# Side-chain swaps in an antibody against Protein yippee-like

The binder, an antibody Fv, covers a surface of Protein yippee-like built from loops, neighbouring strands and a helical stretch. Polar and charged side chains lie there beside hydrophobic ones. All structures and binding changes described here come from computation, not measurement.

Target sequence: DYSWDYGRAPPCLMTRSKTFQAYLPSCHRTYSCIHCRAHLANHDELISKSFQGSQGRAYLFNSVVNVGCGPAEERVLLTGLHAVADIYCENCKTTLGWKYEHAFESSQKYKEGKYIIELAHMIKDNGWD

Starting design: VH: QVQLVQSGAEVKKPGSSVKVSCKASGYTDWDFGISWVRQAPGQGLEYLGIIDPFIGPTNYNEKFKGRVTITADKSTSTAYMELSSLRSEDTAVYYCARLGYYDGFPEYVMDVWGQGTMVTVSS VL: DVVMTQSPLSLPVTLGQPASISCRSSQSLLDSRGIHGLYWFQQRPGQSPRRLIYKASNRASGVPDRFSGSGSGTDFTLKISRVEAEDVGVYYCMQSFQLPRTFGQGTKLEIK

Backbone model:
């Protein structure tokens, strides 16, 4: 049997072998790592689909699970200078996208602490019926 | 191919407002931002701002002192730019252009432009 | 705001000859990864702008190989190796390093 690190699991989460650190409730629409199927994000945390990464389309999420961050580095993006950290799947180490650590332009502060995952690195998993 | 089609030319009096539309087509799901740029007759290009259709406007050029309002309607795939308190110096062609948020993906930096909308402000 | 200064503002060129347009920014456009937030656009008479060069030196899809961009820091150049009649128009540089985005004044290219 298994419980989430949030402290209270929804009743839809089924018992199974634990293969990664955190599971999202199976009754939510979820995105998983395309390579290893580790849960990455709840669709309800999606902020915008209008982003782009080096591998094409990307989604901006308010929060994610099973994601590690590299060091923050300054990058010039379409909307100005940002400090961003590359992110990767903690389970299989595949590259996923980036996290916005700091936005130097005040109008861009809404991104701080948010995560970009490129569509090429994720798949819709549970809850998509 | 993504296309941006703008509303027709407008003639306005000083002190009034104008709202220019920019309809996006040629895609399956609207997933890119729209920026606005203007060009006064015989002059260069001037950036006005950008909107994300999911978040709303994410940047305005402060030079316009809150006279510019950018909106979008996802159900019609249309972005709008409204300029209020018009003056004769606002006479210009107004363009919309595609702009995506990315790191290292250069294809969406004003790579598609609308045909332009002439706005003439005269008494 | 970052000021973008182009020269020359008017550029008459003999058909088949090279052309060179300079763009200087009031501050460096180079980030820590070595990428420049500098873009070039072409506006033919009566048309909307068209992107030619992105990130200072990369030619956009569908742009003839006679166009090239170069430069670093604050000084950038657009070159046309052999000017053709269709190249008539106004050329603009733009920075996307700091908001608001700003353009140079434009360089009008004409055939003598």
């Amino acid at each position: 049997d298994y419980s989430w690190d949030y402290g209270r699991a929804p009743p839809c989460l089924m018992t199974r072998s634990k293969t990664f650190q955190a599971y999202l409730p199976s009754c939510h629409r979820t995105y998983s790592c395309i390579h290893c199927r580790a849960h990455l994000a709840n669709h309800d945390e999606l902020i915008s689909k209008s982003f782009q990464g080096s591998q094409g389309r990307a989604y901006l999420f308010n929060s994610v699970v099973n994601v590690g961050c590299g060091p923050a580095e300054e990058r010039v993006l379409l909307t100005g200078l940002h400090a961003v950290a590359d992110i990767y799947c903690e389970n299989c180490k595949t590259t996923l996208g980036w996290k916005y650590e700091h936005a130097f332009e005040s109008s861009q502060k809404y991104k701080e602490g948010k995560y970009i995952i490129e569509l090429a690195h994720m798949i819709k998993d549970n809850g998509w019926d | 191919q993504v296309q941006l089609v703008q509303s027709g030319a407008e003639v306005k009096k000083p002190g009034s407002s104008v709202k220019v539309s920019c309809k996006a087509s040629g895609y399956t799901d609207w997933d890119f931002g729209i920026s606005w740029v203007r060009q006064a007759p015989g002059q260069g290009l001037e950036y006005l701002g950008i909107i994300d259709p999911f978040i709303g406007p994410t940047n305005y050029n402060e030079k316009f002192k809150g006279r510019v309002t950018i909106t979008a309607d996802k159900s019609t795939s249309t972005a709008y730019m409204e300029l209020s308190s018009l003056r004769s110096e606002d006479t210009a062609v107004y363009y919309c252009a595609r702009l995506g948020y990315y790191d290292g993906f250069p294809e969406y930096v004003m790579d598609v432009w609308g045909q332009g909308t002439m706005v003439t402000v005269s008494s | 705001d970052v000021v973008m200064t182009q020269s020359p503002l008017s550029l008459p060129v003999t058909l088949g000859q090279p052309a060179s347009i300079s763009c200087r920014s009031s501050q460096s456009l180079l980030d820590s990864r070595g990428i420049h937030g500098l873009y070039w656009f072409q506006q033919r008479p009566g048309q909307s702008p068209r992107r030619l060069i992105y990130k200072a030196s990369n030619r956009a899809s569908g742009v003839p190989d006679r166009f090239s961009g170069s430069g670093s820091g604050t000084d950038f150049t657009l070159k046309i190796s052999r000017v053709e009649a269709e190249d008539v128009g106004v050329y603009y540089c733009m920075q996307s390093f700091q908001l608001p985005r700003t353009f140079g004044q434009g360089t009008k290219l004409e055939i003598k």

Binder residues are marked heavy or light and numbered sequentially along each chain. Each round edits the parent sequence, the best design so far.

## Round 1: heavy I55F

Heavy I55, in CDR-H2, rests against target I47, S48 and Y110. How does an aromatic ring fare here?

Result: Predicted affinity decreases. The variant has no reliable pose, but the ring may be too bulky.

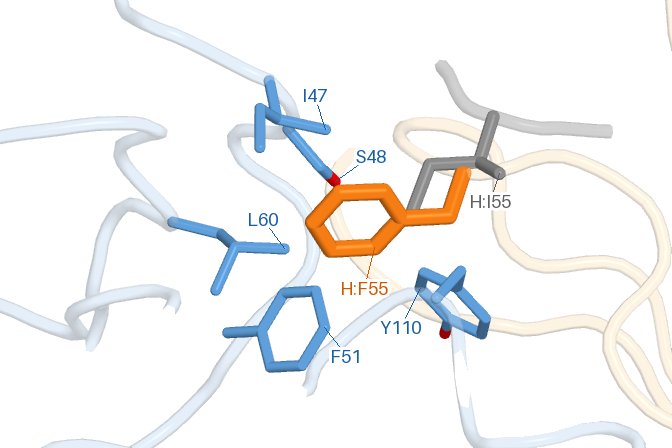
Heavy I55F is overlaid on the parent pose near target I47, S48 and Y110, with the old side chain gray, the new one orange and target residues blue. The close-ups each come from a single predicted structure, whose polar contacts are dashed; only those that persist from model to model count as bonds in the text.

## Round 2: heavy Y102R

Heavy Y102, in CDR-H3, lies against target Q52 and L78. What happens when arginine replaces it?

Result: The swap lowers predicted affinity. Its contacts are uncertain, though a flexible, charged chain plausibly substitutes poorly for a ring.

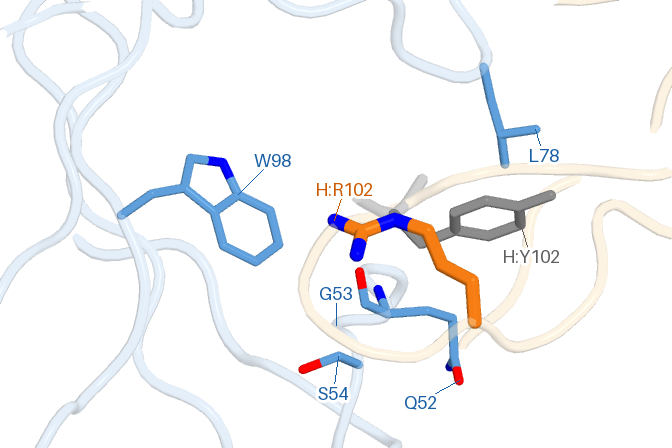
Heavy Y102R is overlaid on the parent pose beside target Q52 and L78.

## Round 3: heavy Y102K and light F97L

Heavy Y102 meets target Q52 and L78, while light F97, in CDR-L3, touches target V76. What do lysine and leucine do in their places?

Result: Predicted affinity falls, and no dependable pose emerges. Lost aromatic packing may be responsible, but neither swap can be blamed alone.

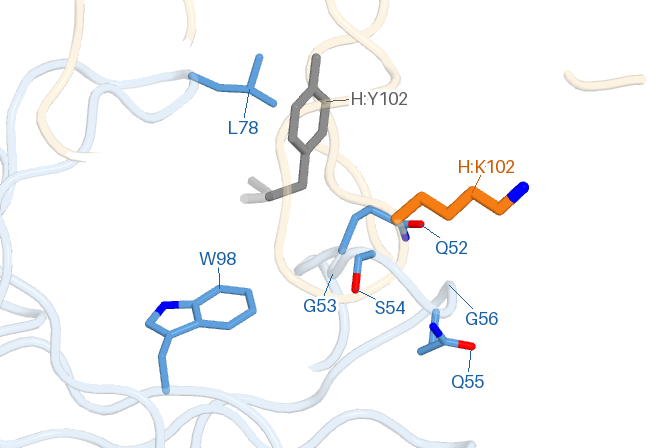
Heavy Y102K is overlaid on the parent pose near target Q52, L78 and W98.

## Round 4: heavy D103Q

Heavy D103, in CDR-H3, contacts target L77 and W98. Does a longer, neutral side chain suit these neighbours?

Result: Predicted affinity decreases. The binder cannot be placed with confidence, so whether charge or length matters is unclear.

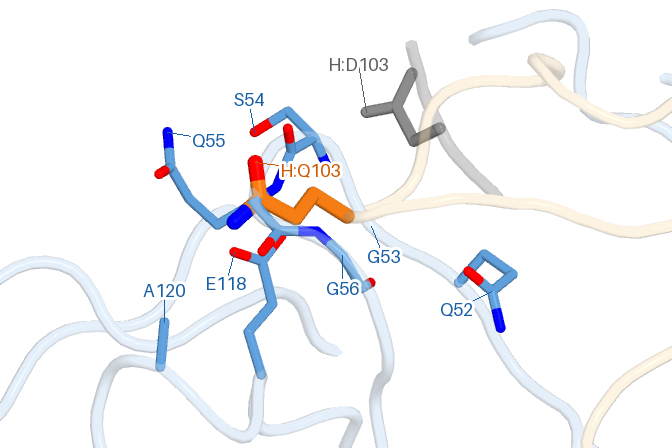
Heavy D103Q is overlaid on the parent pose with target Q52, G53 and E118.

## Round 5: light D31T

Light D31, in CDR-L1, sits against target V76. What follows from trading its acid for threonine?

Result: Predicted affinity increases, and the swap enters the parent sequence. Light T31 contacts target L78, while light S32 gains packing with target R75 and a backbone hydrogen bond with target V76. The backbone of heavy F32 also bonds to target S50. Removing a charge probably suits this hydrophobic stretch.

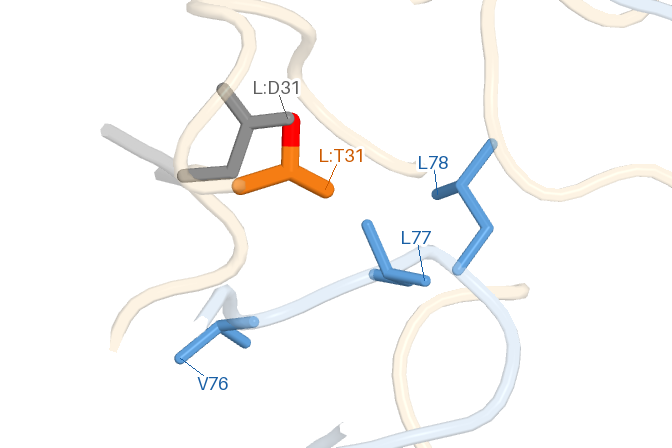
Light D31T appears beside target V76, L77 and L78, with the old binder overlaid on the new pose.

## Round 6: heavy D103I

Heavy D103 now touches target L77 and Y100, hydrogen-bonds to target T79 and Y100, and forms a salt bridge with target K111. How does isoleucine compare?

Result: Predicted affinity drops sharply. No trustworthy pose is available, but a hydrocarbon side chain cannot supply those polar bonds, which likely explains the loss.

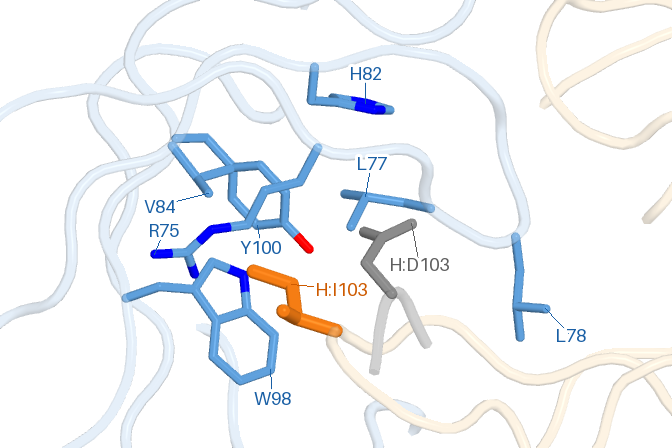
Heavy D103I is shown among target L77, W98 and Y100.

## Round 7: heavy P53A

Heavy P53, in CDR-H2, only grazes target S50. What does alanine change?

Result: There is a large decrease in predicted affinity, and the pose is uncertain. So faint a contact hardly explains this; proline may instead hold the loop in shape.

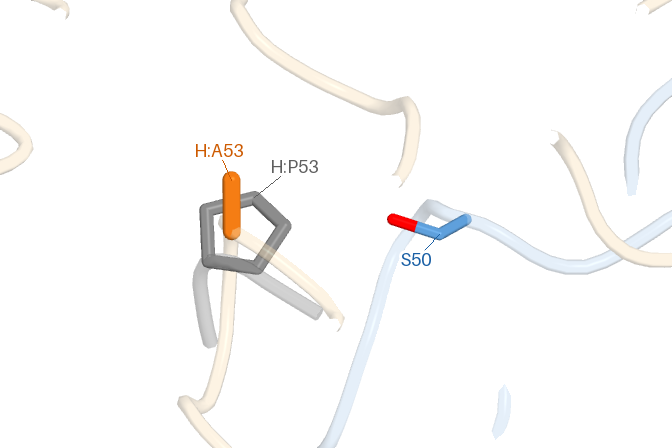
Heavy P53A is overlaid on the parent pose next to target S50.

## Round 8: heavy D52Q

Heavy D52, in CDR-H2, hydrogen-bonds to target S48. How does glutamine serve in this role?

Result: Predicted affinity decreases steeply. The new contacts are unresolved, but the short carboxylate probably meets the serine in a way the longer amide cannot.

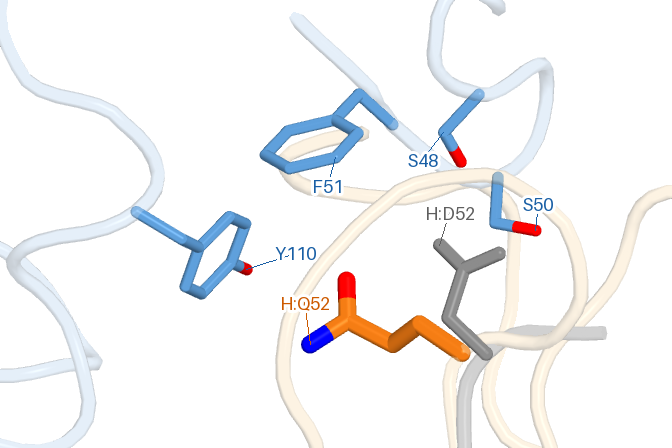
Heavy D52Q is overlaid on the parent pose near target S48, S50 and Y110.

## Round 9: heavy G33P and light T31G

Heavy G33, in CDR-H1, brushes target S50, and light T31 leans on target L78. What comes of stiffening one loop and loosening the other?

Result: Predicted affinity rises, and both swaps carry forward. Heavy P33 settles against target S50, while light G31 makes no lasting contact. Heavy Y101 gains packing with target Q52 and R57, and heavy Y102 a backbone bond with target S50. Heavy D29 and D31 lose contacts with target K49, and heavy F32 loses its bond to target S50. Proline may help seat the heavy loops, though the two swaps' effects cannot be separated.

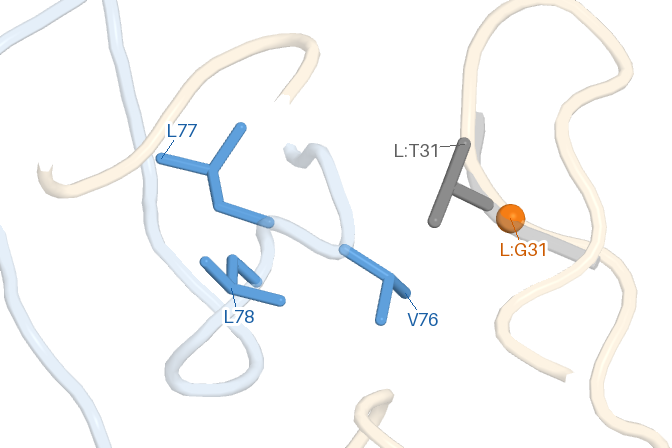
Light T31G is shown beside target V76, L77 and L78.

## Round 10: heavy T58M

Heavy T58, in CDR-H2, touches target Y110 and bonds through its backbone to target Q108. How does the longer methionine fit?

Result: The swap greatly decreases predicted affinity. Heavy M58 still meets target Y110, but the backbone bond disappears, as do the heavy N59 bond to target S107 and the heavy F105 contact with target G53. Heavy D31 gains packing with target R57. Methionine probably shifts the loop against the target's helix.

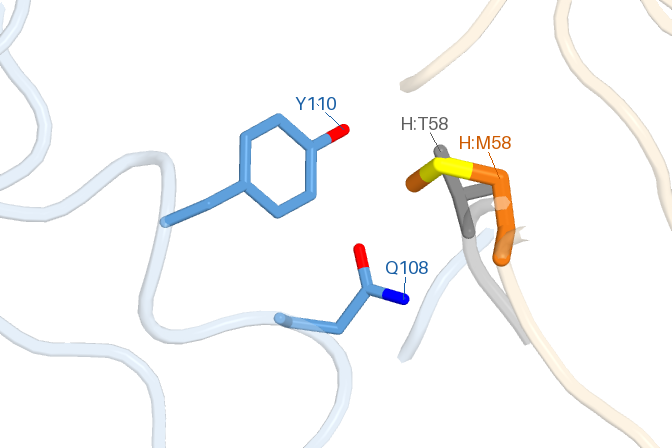
Heavy T58M is shown with target Q108 and Y110.

## Round 11: heavy I55L

Heavy I55 nestles among target I47, S48 and Y110. What does moving its branch point do?

Result: Predicted affinity goes down. Leucine keeps the same partners, and heavy F105 loses touch with target G53, which explains little. Together with round 1, this suggests a preference for isoleucine's shape.

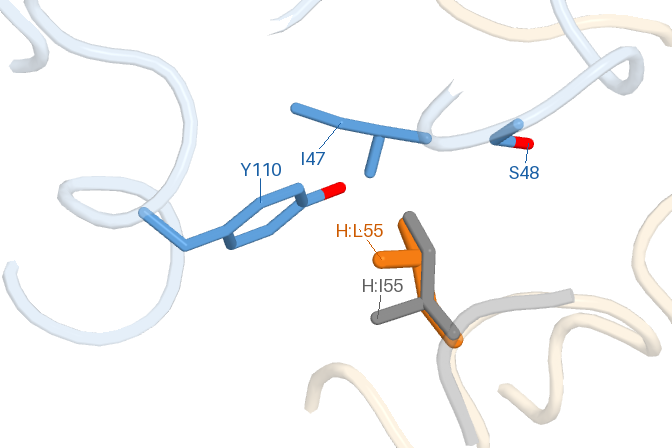
Heavy I55L is shown among target I47, S48 and Y110.

## Round 12: heavy Y102F

Heavy Y102 now lies against target F51 and T79, with a backbone bond to target S50. What happens without its hydroxyl?

Result: Predicted affinity increases, making this the parent sequence. Heavy F102 keeps those contacts and adds packing with target S50 and a backbone bond with target Q52, while heavy F105 leaves target G53. A plain ring may sit more comfortably with no hydroxyl to bury.

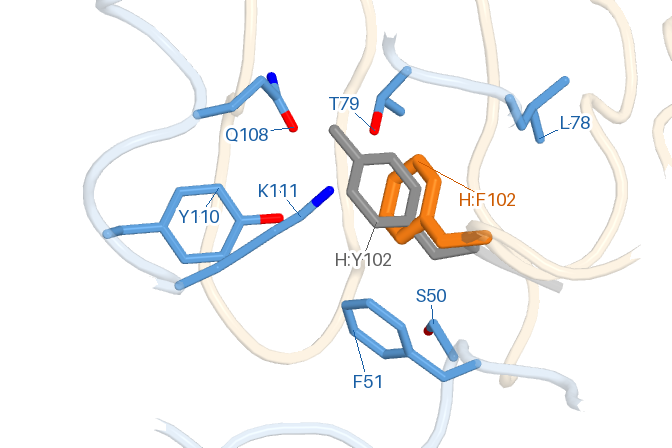
Heavy Y102F is shown near target S50, F51 and T79.

## Round 13: heavy F102W and heavy Y108N

Heavy F102 engages target S50, F51, Q52 and T79, whereas heavy Y108, also in CDR-H3, has no consistent target partner. How do tryptophan and asparagine compare?

Result: The pair reduces predicted affinity. Heavy W102 retains the same contacts, and heavy N108 remains unengaged. Heavy P106 reaches target L78, but heavy N59, heavy D103 and light L99 lose packing with target S107, F51 and Q108, respectively. Either swap could be reshaping the loop.

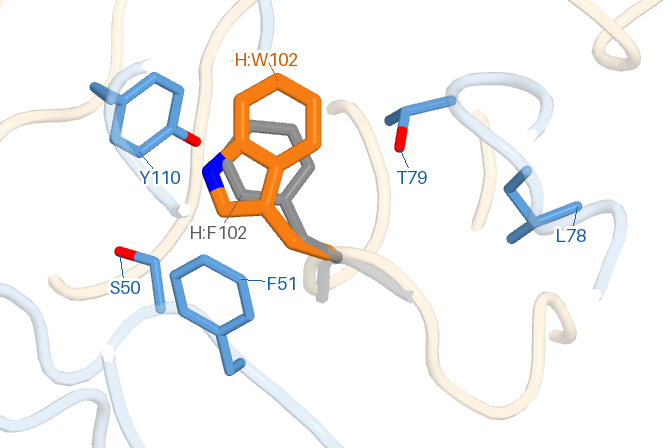
Heavy F102W is shown near target S50, F51 and T79.

## Round 14: heavy W30D and heavy F54V

Heavy W30, in CDR-H1, makes no stable target contact, while heavy F54, in CDR-H2, covers target S48 and K49. What do an acid and a smaller hydrophobe bring?

Result: Predicted affinity falls a long way. Heavy D30 forms a salt bridge with target R57, but heavy D31 loses its own. Heavy V54 touches target I47, S48 and Y110, and heavy D103 gains packing with target Y100. Heavy D52 trades its bonds to target S48 and S50 for one to target Y110. That exchange may be costly, though neither swap is tested alone.

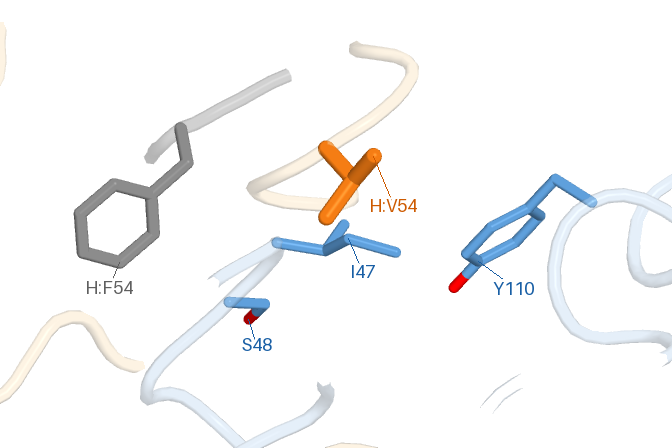
Heavy F54V appears beside target I47, S48 and Y110, with the old binder overlaid on the new pose.

## Round 15: light R101W

Light R101, in CDR-L3, now scarcely reaches target L78. How does tryptophan fare there?

Result: Predicted affinity increases, and the swap is kept. Light W101 presses against target L78 and hydrogen-bonds to its backbone. The indole likely suits this spot by offering both a hydrophobic face and a hydrogen-bond donor.

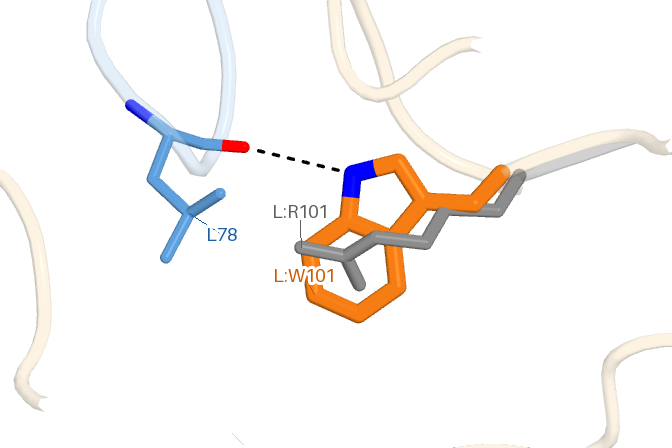
Light R101W is shown beside target L78.

## What this target wants from a binder

The best design comes from round 15, with predicted affinity far above the start. It carries heavy G33P, heavy Y102F, light D31G and light R101W.

Final design: VH: QVQLVQSGAEVKKPGSSVKVSCKASGYTDWDFPISWVRQAPGQGLEYLGIIDPFIGPTNYNEKFKGRVTITADKSTSTAYMELSSLRSEDTAVYYCARLGYFDGFPEYVMDVWGQGTMVTVSS VL: DVVMTQSPLSLPVTLGQPASISCRSSQSLLGSRGIHGLYWFQQRPGQSPRRLIYKASNRASGVPDRFSGSGSGTDFTLKISRVEAEDVGVYYCMQSFQLPWTFGQGTKLEIK

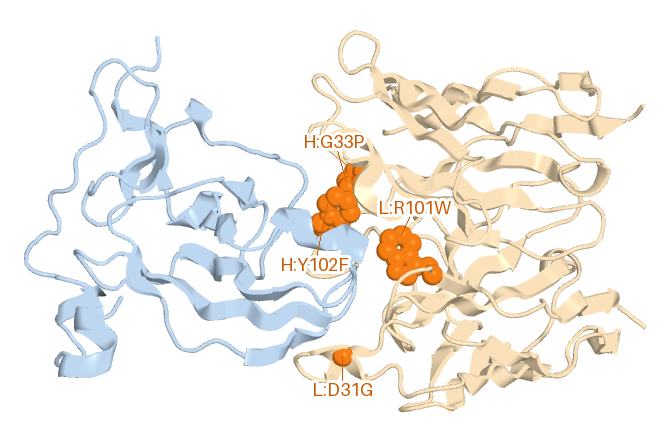
The final complex shows the target in pale blue and the binder in pale orange, with side chains that differ from the start as orange spheres.

Along target I47 to Q52, the predictions favor a short acid at heavy 52, proline at heavy 53, isoleucine at heavy 55 and phenylalanine at heavy 102. Proline at heavy 33 and phenylalanine at heavy 54 have support only from paired swaps.

At the target's helix, they favor threonine at heavy 58, whose backbone bonds to target S107 and Q108. They also favor aspartate at heavy 103, which pairs with target K111 and bonds to target T79 and Y100. Around hydrophobic target V76 and L78, they prefer tryptophan at light 101 and a small, uncharged residue at light 31.

The predictions argue against positive charge at heavy 102, neutral replacements for the acids at heavy 52 and 103, and changes in bulk or shape within the closely fitted CDR-H2.